# Shaping a minibinder against amidophosphoribosyltransferase

Our target was a Flavobacteriales protein annotated as amidophosphoribosyltransferase, or possibly one domain of it. The site combined helices and loops, with exposed aromatic and leucine side chains among many lysines.

Target sequence: MFLVDLLFPNRCLECKRIIHPEEVVCELCFNQINFTHHHISESNLLTEKCRLLFPIENAFALMQFERQSTSQKIIHQLKYGRREKIGKIIANWTAEKLDFSHSKPDLLVTVPLHPKKLKERGYNQLHLFADELSKNLKIPCEHTLIKRNFYKKAQAKKKKEQRNFNENLFSITRNISNHHILVIDDVFTTGNTMSAVAWEILKAGDNKVSVLVMAMD

The binder had 71 residues, forming two helices with acidic tails.

Starting binder: GRDRDDDDDDDDDDDLEDFFEEAFEVFMAGFQKLYQENGGKASRSLMAAYEDLQQIFEDFADAFEDDFDDD

The predicted pose of the binder on its target:
Amino acid sequence: MFLVDLLFPNRCLECKRIIHPEEVVCELCFNQINFTHHHISESNLLTEKCRLLFPIENAFALMQFERQSTSQKIIHQLKYGRREKIGKIIANWTAEKLDFSHSKPDLLVTVPLHPKKLKERGYNQLHLFADELSKNLKIPCEHTLIKRNFYKKAQAKKKKEQRNFNENLFSITRNISNHHILVIDDVFTTGNTMSAVAWEILKAGDNKVSVLVMAMD
Amino acid sequence: GRDRDDDDDDDDDDDLEDFFEEAFEVFMAGFQKLYQENGGKASRSLMAAYEDLQQIFEDFADAFEDDFDDD
Repeated sequence: MFLVDLLFPNRCLECKRIIHPEEVVCELCFNQINFTHHHISESNLLTEKCRLLFPIENAFALMQFERQSTSQKIIHQLKYGRREKIGKIIANWTAEKLDFSHSKPDLLVTVPLHPKKLKERGYNQLHLFADELSKNLKIPCEHTLIKRNFYKKAQAKKKKEQRNFNENLFSITRNISNHHILVIDDVFTTGNTMSAVAWEILKAGDNKVSVLVMAMD
Repeated sequence: GRDRDDDDDDDDDDDLEDFFEEAFEVFMAGFQKLYQENGGKASRSLMAAYEDLQQIFEDFADAFEDDFDDD
């Protein structure tokens, strides 16, 4: 490990300076990241955006998403760089900024990746982030509570029962009620995905929904 | 940005799935207006409307699939 670091040093994602193997960016570039500085226990810009879409408890975004910025590079590396450690590092940054003084979630859940993207990438980049966050917060995490549905073209015309169209883009895979669920995704833009997930959780029972994203646009 | 921004240019063989996903988004946009007009609350009548709209979407999808299967 140490000798590999001498031959293949870890470099800052932004400025390419050699940095510690367990870092993503150097200290200078870290201080230039556009963190939102949200407090999850208080209403913030993400809370207000979500409130237009569904009854939200709390919301948190780690970073503001900006094109051609460090936040875009971090998210891009998580998606396409196959650097699973980035997810864990970002989870540690996130955990340090979270304070659930009023209402602590009892369950973390991840938004399922679209099947086409899962096939293309080979993994769901949120899982390592969410698992590390679960460890830091001591809150259990489920990657399978929310199922993404998709239409499959019928294999044969004479077997209509084998067509698997689900009217919901998402569904809940088990009975769940009286939980405060923190839904985790990578980027919040229009909120369409988050809204669809949230309403399924709210329909499933007397649940509360909070949102956590790595970046908001 | 979004789940769809970076990866949309590569979907030759899932046009029907994309169609239903787009239709579902339009459907949810309509529901979002009902939610907002209901004062931003998940009342019993709003949840009933959510279930009714899901049934309407299911009926639409079934009818569309039947037309595809009938030669």

The structures were computed, and each swap's effect was inferred from the modelled interface, with nothing measured. Each mutant was built from and compared with the best design so far, which we'll call the template.

## 1. D6→H + E65→K

D6→H + E65→K left predicted affinity about the same, so the template stayed. On helix 2, binder E65 had touched target Y151 and formed a salt bridge with R163. Lysine lost that bridge but lay against target Y151, A156 and R163 in a shifted pose, perhaps trading charge pairing for packing. Tail position 6 made no lasting contact either way.

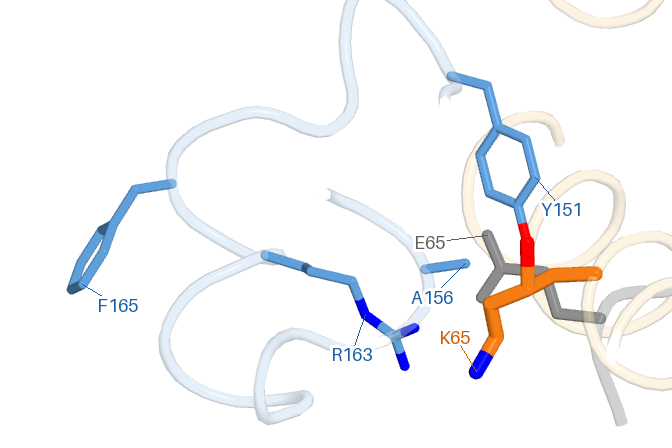
E65→K near target Y151, A156 and R163, with the old side chain gray, the new one orange and target residues blue. The close-ups each come from a single predicted structure, whose polar contacts are dashed; the text follows the consensus of the predictions, so the two can differ.

## 2. R2→A + Y50→T

R2→A + Y50→T was predicted to bind worse. Binder Y50, on helix 2, had rested against target W199 and K203 and hydrogen-bonded to E200, whereas binder R2 had no steady partner. The mutant could not be placed reliably, plausibly because threonine was too short to replace the tyrosine's ring and hydroxyl.

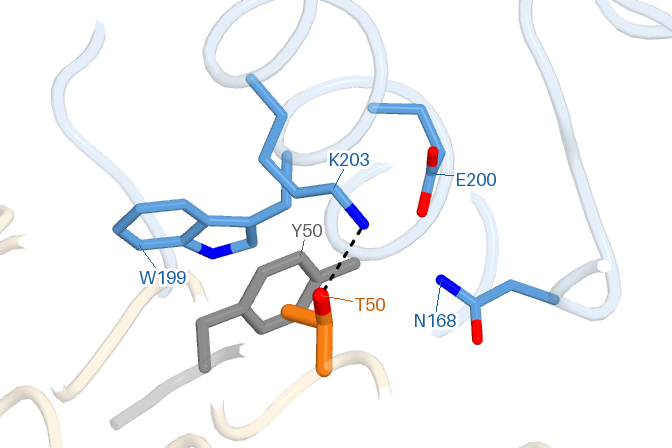
Y50→T beside target N168, W199, E200 and K203.

## 3. D7→E + F24→L

With D7→E + F24→L, predicted affinity decreased. Binder F24, on helix 1, had covered target L169 and A196, while the tail's D7 had no regular contact. No dependable pose emerged. Leucine kept the hydrophobic character, so the missing flat ring may have mattered, though the swaps were not separated.

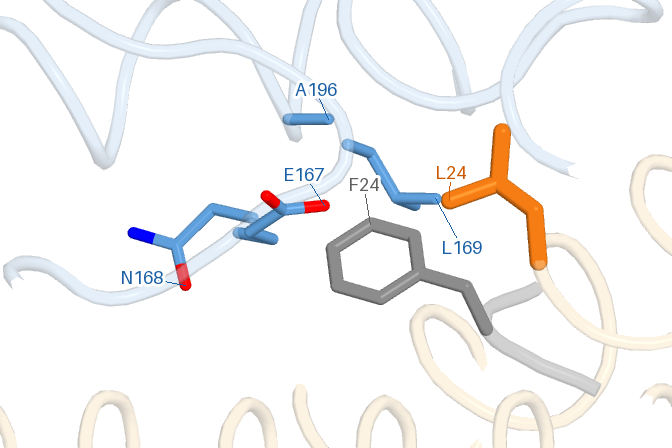
F24→L beside target N168, L169 and A196.

## 4. Y35→N

Y35→N was expected to hurt binding. On helix 1, the tyrosine had nestled among target L52, L53, F54, P55 and W199 and hydrogen-bonded to the backbone of R51 and F54. With asparagine, the binder's placement became uncertain. A small amide probably could neither fill that hydrophobic space nor reach the same backbone atoms.

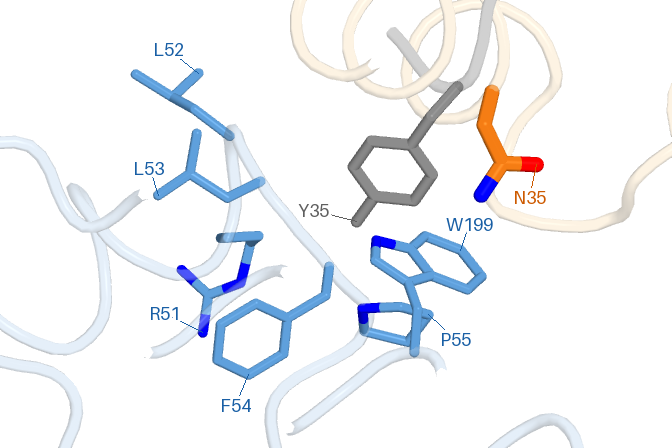
Y35→N laid onto the template's pose, with target R51 through P55 and W199.

## 5. A61→V

A61→V increased predicted affinity, and this mutant became the template. The alanine on helix 2 had touched target F165, yet valine kept no steady target contact. The contacts therefore did not explain the gain.

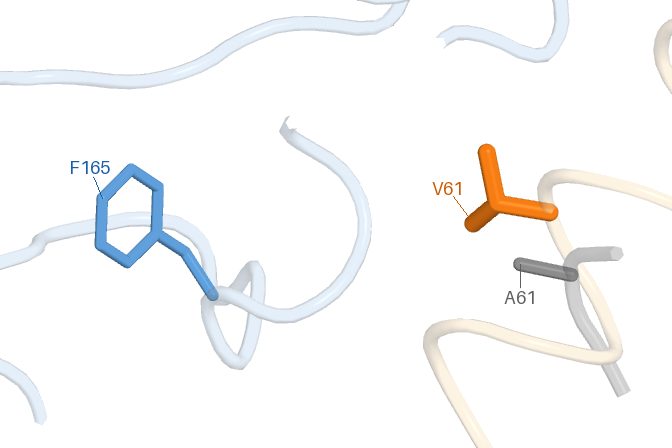
A61→V with target F165.

## 6. A29→E + L46→V + E58→N

A29→E + L46→V + E58→N was predicted to bind far worse and was dropped. On helix 2, binder L46 had leaned on target W199, and binder E58 on target E167 despite their like charges. Binder A29, on helix 1, had no stable partner. Shortening two contacting side chains may have cost packing, but without a trustworthy pose the cause stayed open.

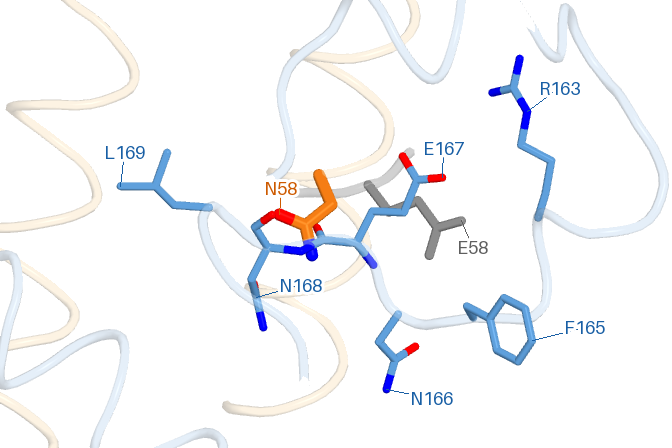
E58→N laid onto the template's pose, near target F165, N166 and E167.

## 7. F20→W + D66→M

F20→W + D66→M decreased predicted affinity. Binder F20, on helix 1, had met target Y151, and tryptophan also reached target N149, F150, N168 and L169. However, the pose moved: binder D18 lost its salt bridge to target K116, and binder Q54 its hydrogen bond to target E200. The larger ring may have displaced its own binder. Position 66 had no steady contact in either template or mutant.

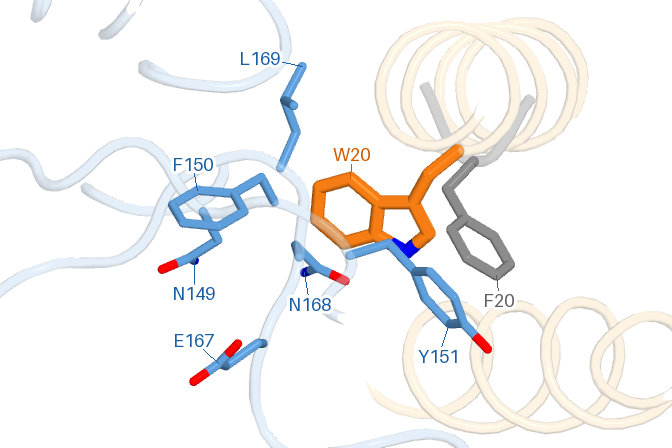
F20→W among target N149, F150, Y151, N168 and L169.

## 8. L16→M + F20→I + Q36→L

L16→M + F20→I + Q36→L was predicted to bind better, and all three helix 1 swaps were carried forward. Methionine settled against target Y151, which leucine had only grazed, and isoleucine preserved position 20's contact with that ring. Binder L36 packed against target L52, whose backbone now hydrogen-bonded to binder Q32 instead of Q36. Better hydrophobic fit at both patches was a plausible reason, though no swap could take individual credit.

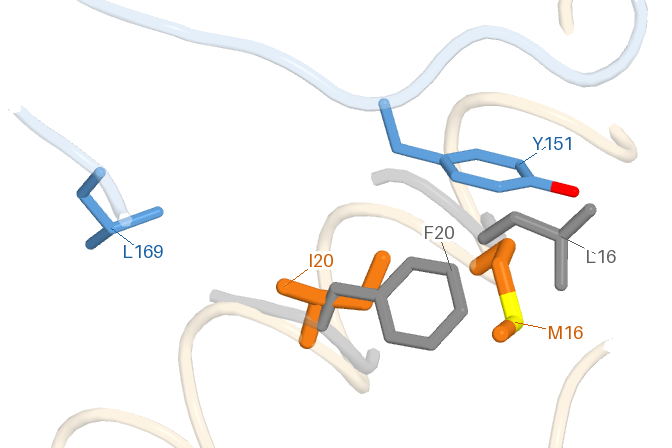
L16→M + F20→I beside target Y151 and L169.

## 9. L36→E + E58→S

After L36→E + E58→S, predicted affinity decreased sharply. Glutamate scarcely reached target L52, where leucine had packed. Serine only brushed target F165 and N166, giving up packing on N166 and E167 and a hydrogen bond to the E167 backbone. Binder Q32 also lost its hydrogen bond. A charge beside a hydrophobic patch, a shorter reach at 58, or both could have been responsible.

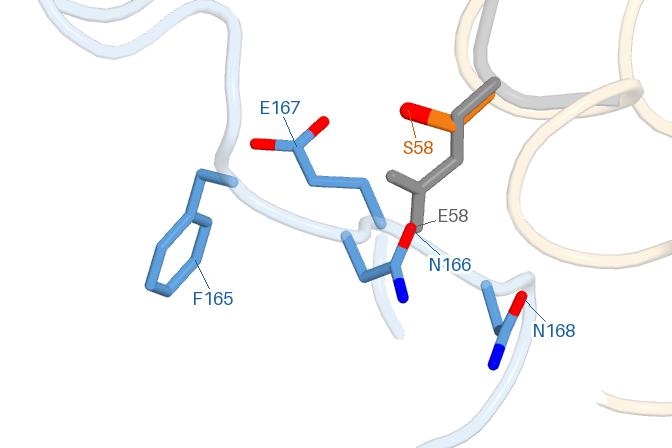
E58→S near target F165, N166, E167 and N168.

## 10. F24→H + Q54→M

F24→H + Q54→M was expected to help binding, and the pair joined the template. Histidine retained the phenylalanine's packing on target L169 and A196 while adding a hydrogen bond to N168. On helix 2, methionine stayed against target N168 but surrendered glutamine's hydrogen bonds to E200 and K203. Elsewhere, binder E25 gained a hydrogen bond to target N192. A polar ring may have suited this partly polar patch, although methionine could also have contributed.

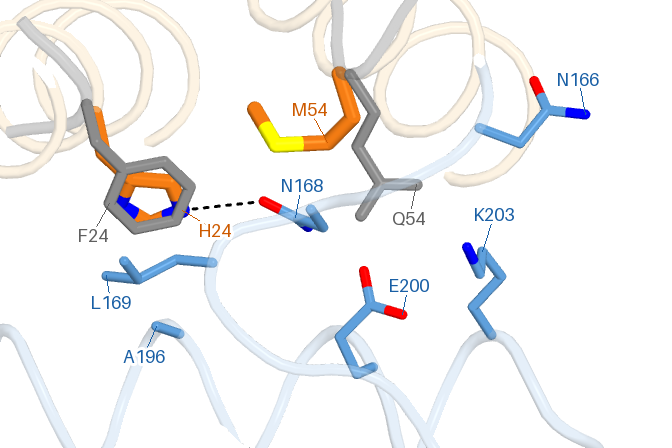
F24→H + Q54→M with target N168, L169, A196, E200 and K203.

## 11. E65→K + D69→A

E65→K + D69→A was predicted to bind about as well as the template and was not kept. Lysine maintained contact with target Y151 and paired with target E167. Tail position 69 exchanged a salt bridge to target K153 for packing on K157. Binder D12 picked up K153, possibly offsetting the loss.

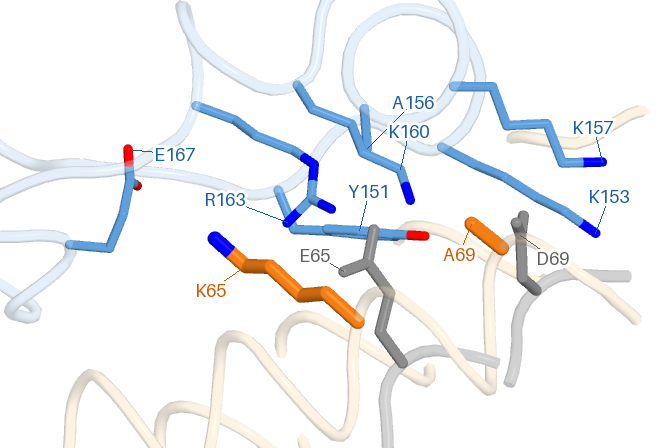
E65→K + D69→A near target Y151, K153, K157 and E167.

## 12. R4→D + D69→A

R4→D + D69→A made little difference to predicted affinity. Tail position 4 remained unengaged, and this time A69 found no lasting partner. Again binder D12 took over the salt bridge to target K153, suggesting that the acidic tails could substitute for each other.

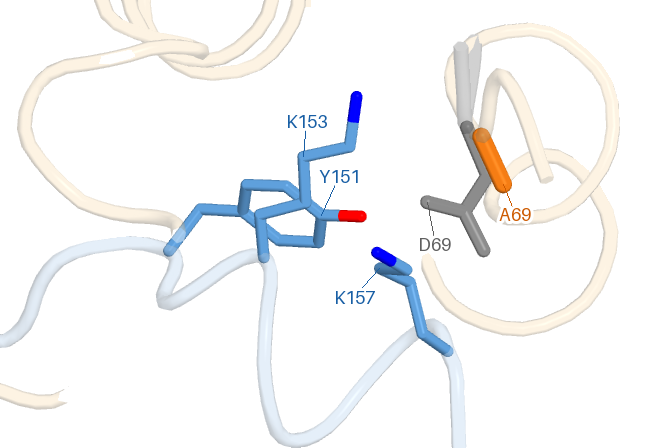
D69→A with target Y151, K153 and K157.

## 13. E21→D + E58→N + D71→L

E21→D + E58→N + D71→L was predicted to bind worse. On helix 1, aspartate kept the salt bridge to target R148 and added a hydrogen bond to H114. Asparagine replaced packing on target N166 and E167 with a bond to the E167 backbone, while the terminal leucine lost the bridge to target K153. The binder also shifted, separating its D14 from target K116. Together, these losses apparently outweighed the new hydrogen bonds.

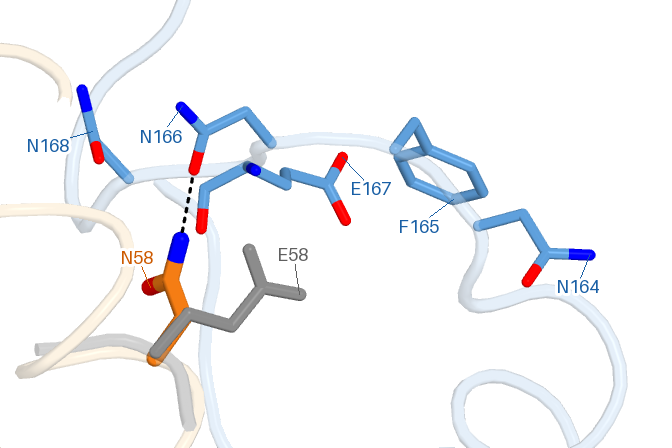
E58→N beside target N166, E167 and N168.

## 14. F31→L

F31→L was expected neither to help nor to hurt appreciably, so F31 stayed. Both side chains reached from helix 1 to target W199, suggesting that a nonpolar contact sufficed here without an aromatic ring.

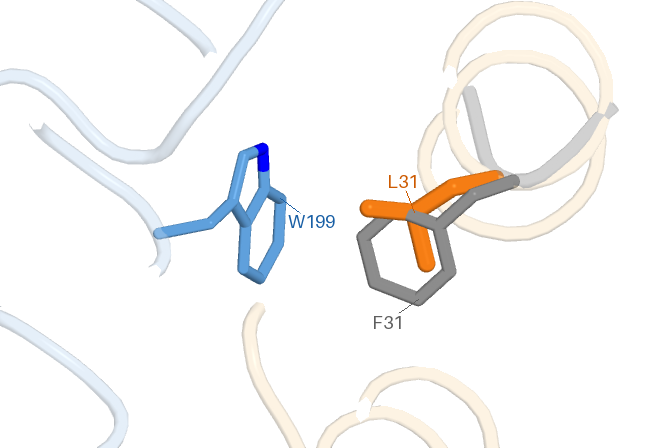
F31→L beside target W199.

## 15. D62→E

With D62→E, predicted affinity was essentially unchanged. The aspartate on helix 2 had just skimmed target K160, whereas the longer glutamate contacted target N166 and formed a salt bridge with R163. Exposed charge pairs compete with water, which might explain the lack of benefit.

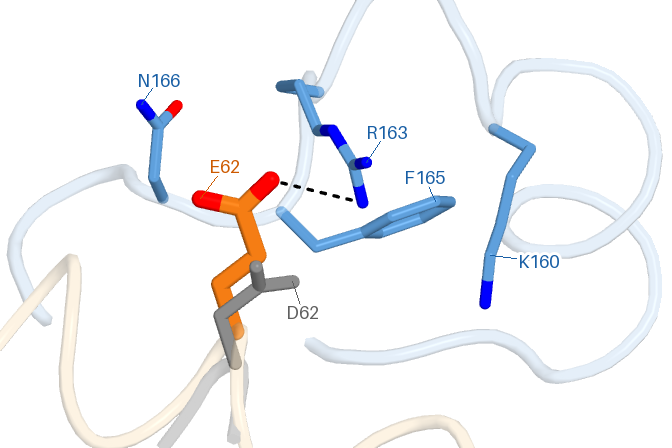
D62→E near target K160, R163, F165 and N166.

## 16. Q32→M + Y50→G

Q32→M + Y50→G was expected to hurt binding badly. Binder Q32 had hydrogen-bonded to the target's L52 backbone, which a methionine side chain could not replicate. Glycine removed the tyrosine that bonded to target N168 and E200 and lay against W199 and K203, and it may also have loosened helix 2. No reliable pose remained to distinguish these effects.

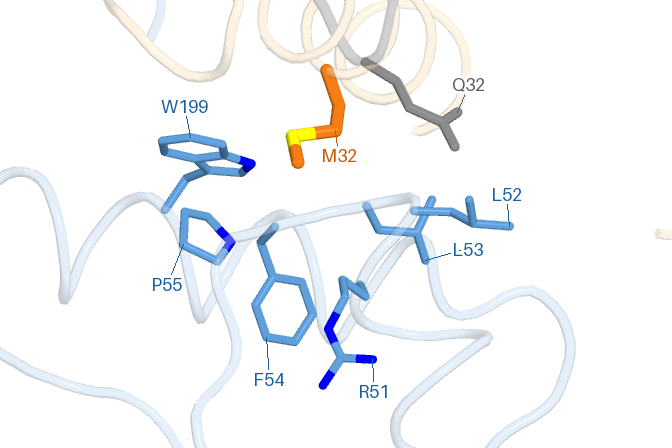
Q32→M with target R51 through P55 and W199.

## 17. D10→E + D62→E + E65→K

D10→E + D62→E + E65→K left predicted affinity roughly level, and the template stood. Previously unpaired, tail position 10 formed a salt bridge with target K116. Position 62 went from grazing target K160 to resting on F165, and position 65 stayed on target Y151. Binder D18 replaced D14 at target K116, so the charges may mostly have changed partners.

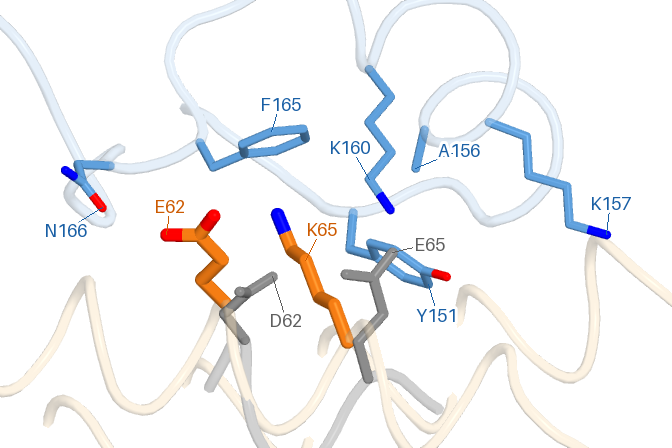
E65→K + D62→E near target Y151, K160 and F165.

## What the predictions favored

The best design was mutant 10, predicted to bind far better than the start. It carried L16→M + F20→I + F24→H + Q36→L + Q54→M + A61→V.

Final binder: GRDRDDDDDDDDDDDMEDFIEEAHEVFMAGFQKLYLENGGKASRSLMAAYEDLMQIFEDFVDAFEDDFDDD

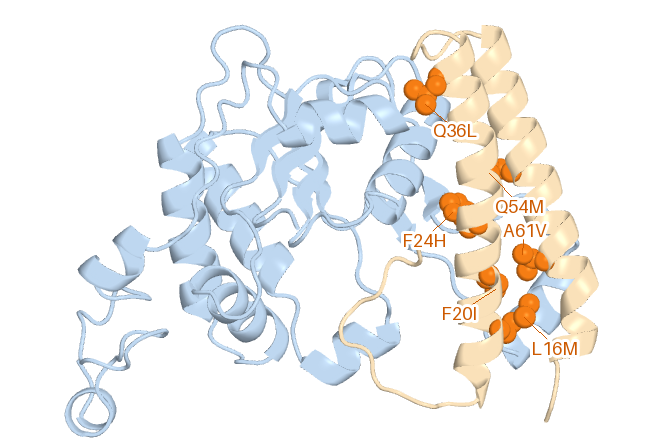
The final complex, with the target pale blue, the binder pale orange and side chains differing from the start as orange spheres.

So what did this target want? The predictions favored tyrosines at binder positions 35 and 50, each combining hydrogen bonds with packing on target W199, although only Y35 was tested alone. They also favored a ring at 24, with histidine reaching target N168, accompanied by methionine at 54.

Moderately sized nonpolar residues did well as a group, at binder 16 and 20 against target Y151 and at 36 against target L52. Valine was preferred at 61 for unclear reasons. Position 31 accepted leucine, 62 either acid and 65 either charge, while extra salt bridges to the target's basic residues brought no evident gain.

The predictions argued against shrinking either tyrosine. With the caution that these swaps had companions, they also argued against tryptophan at 20, leucine at 24, an acid at 36, and shortening the glutamate at 58.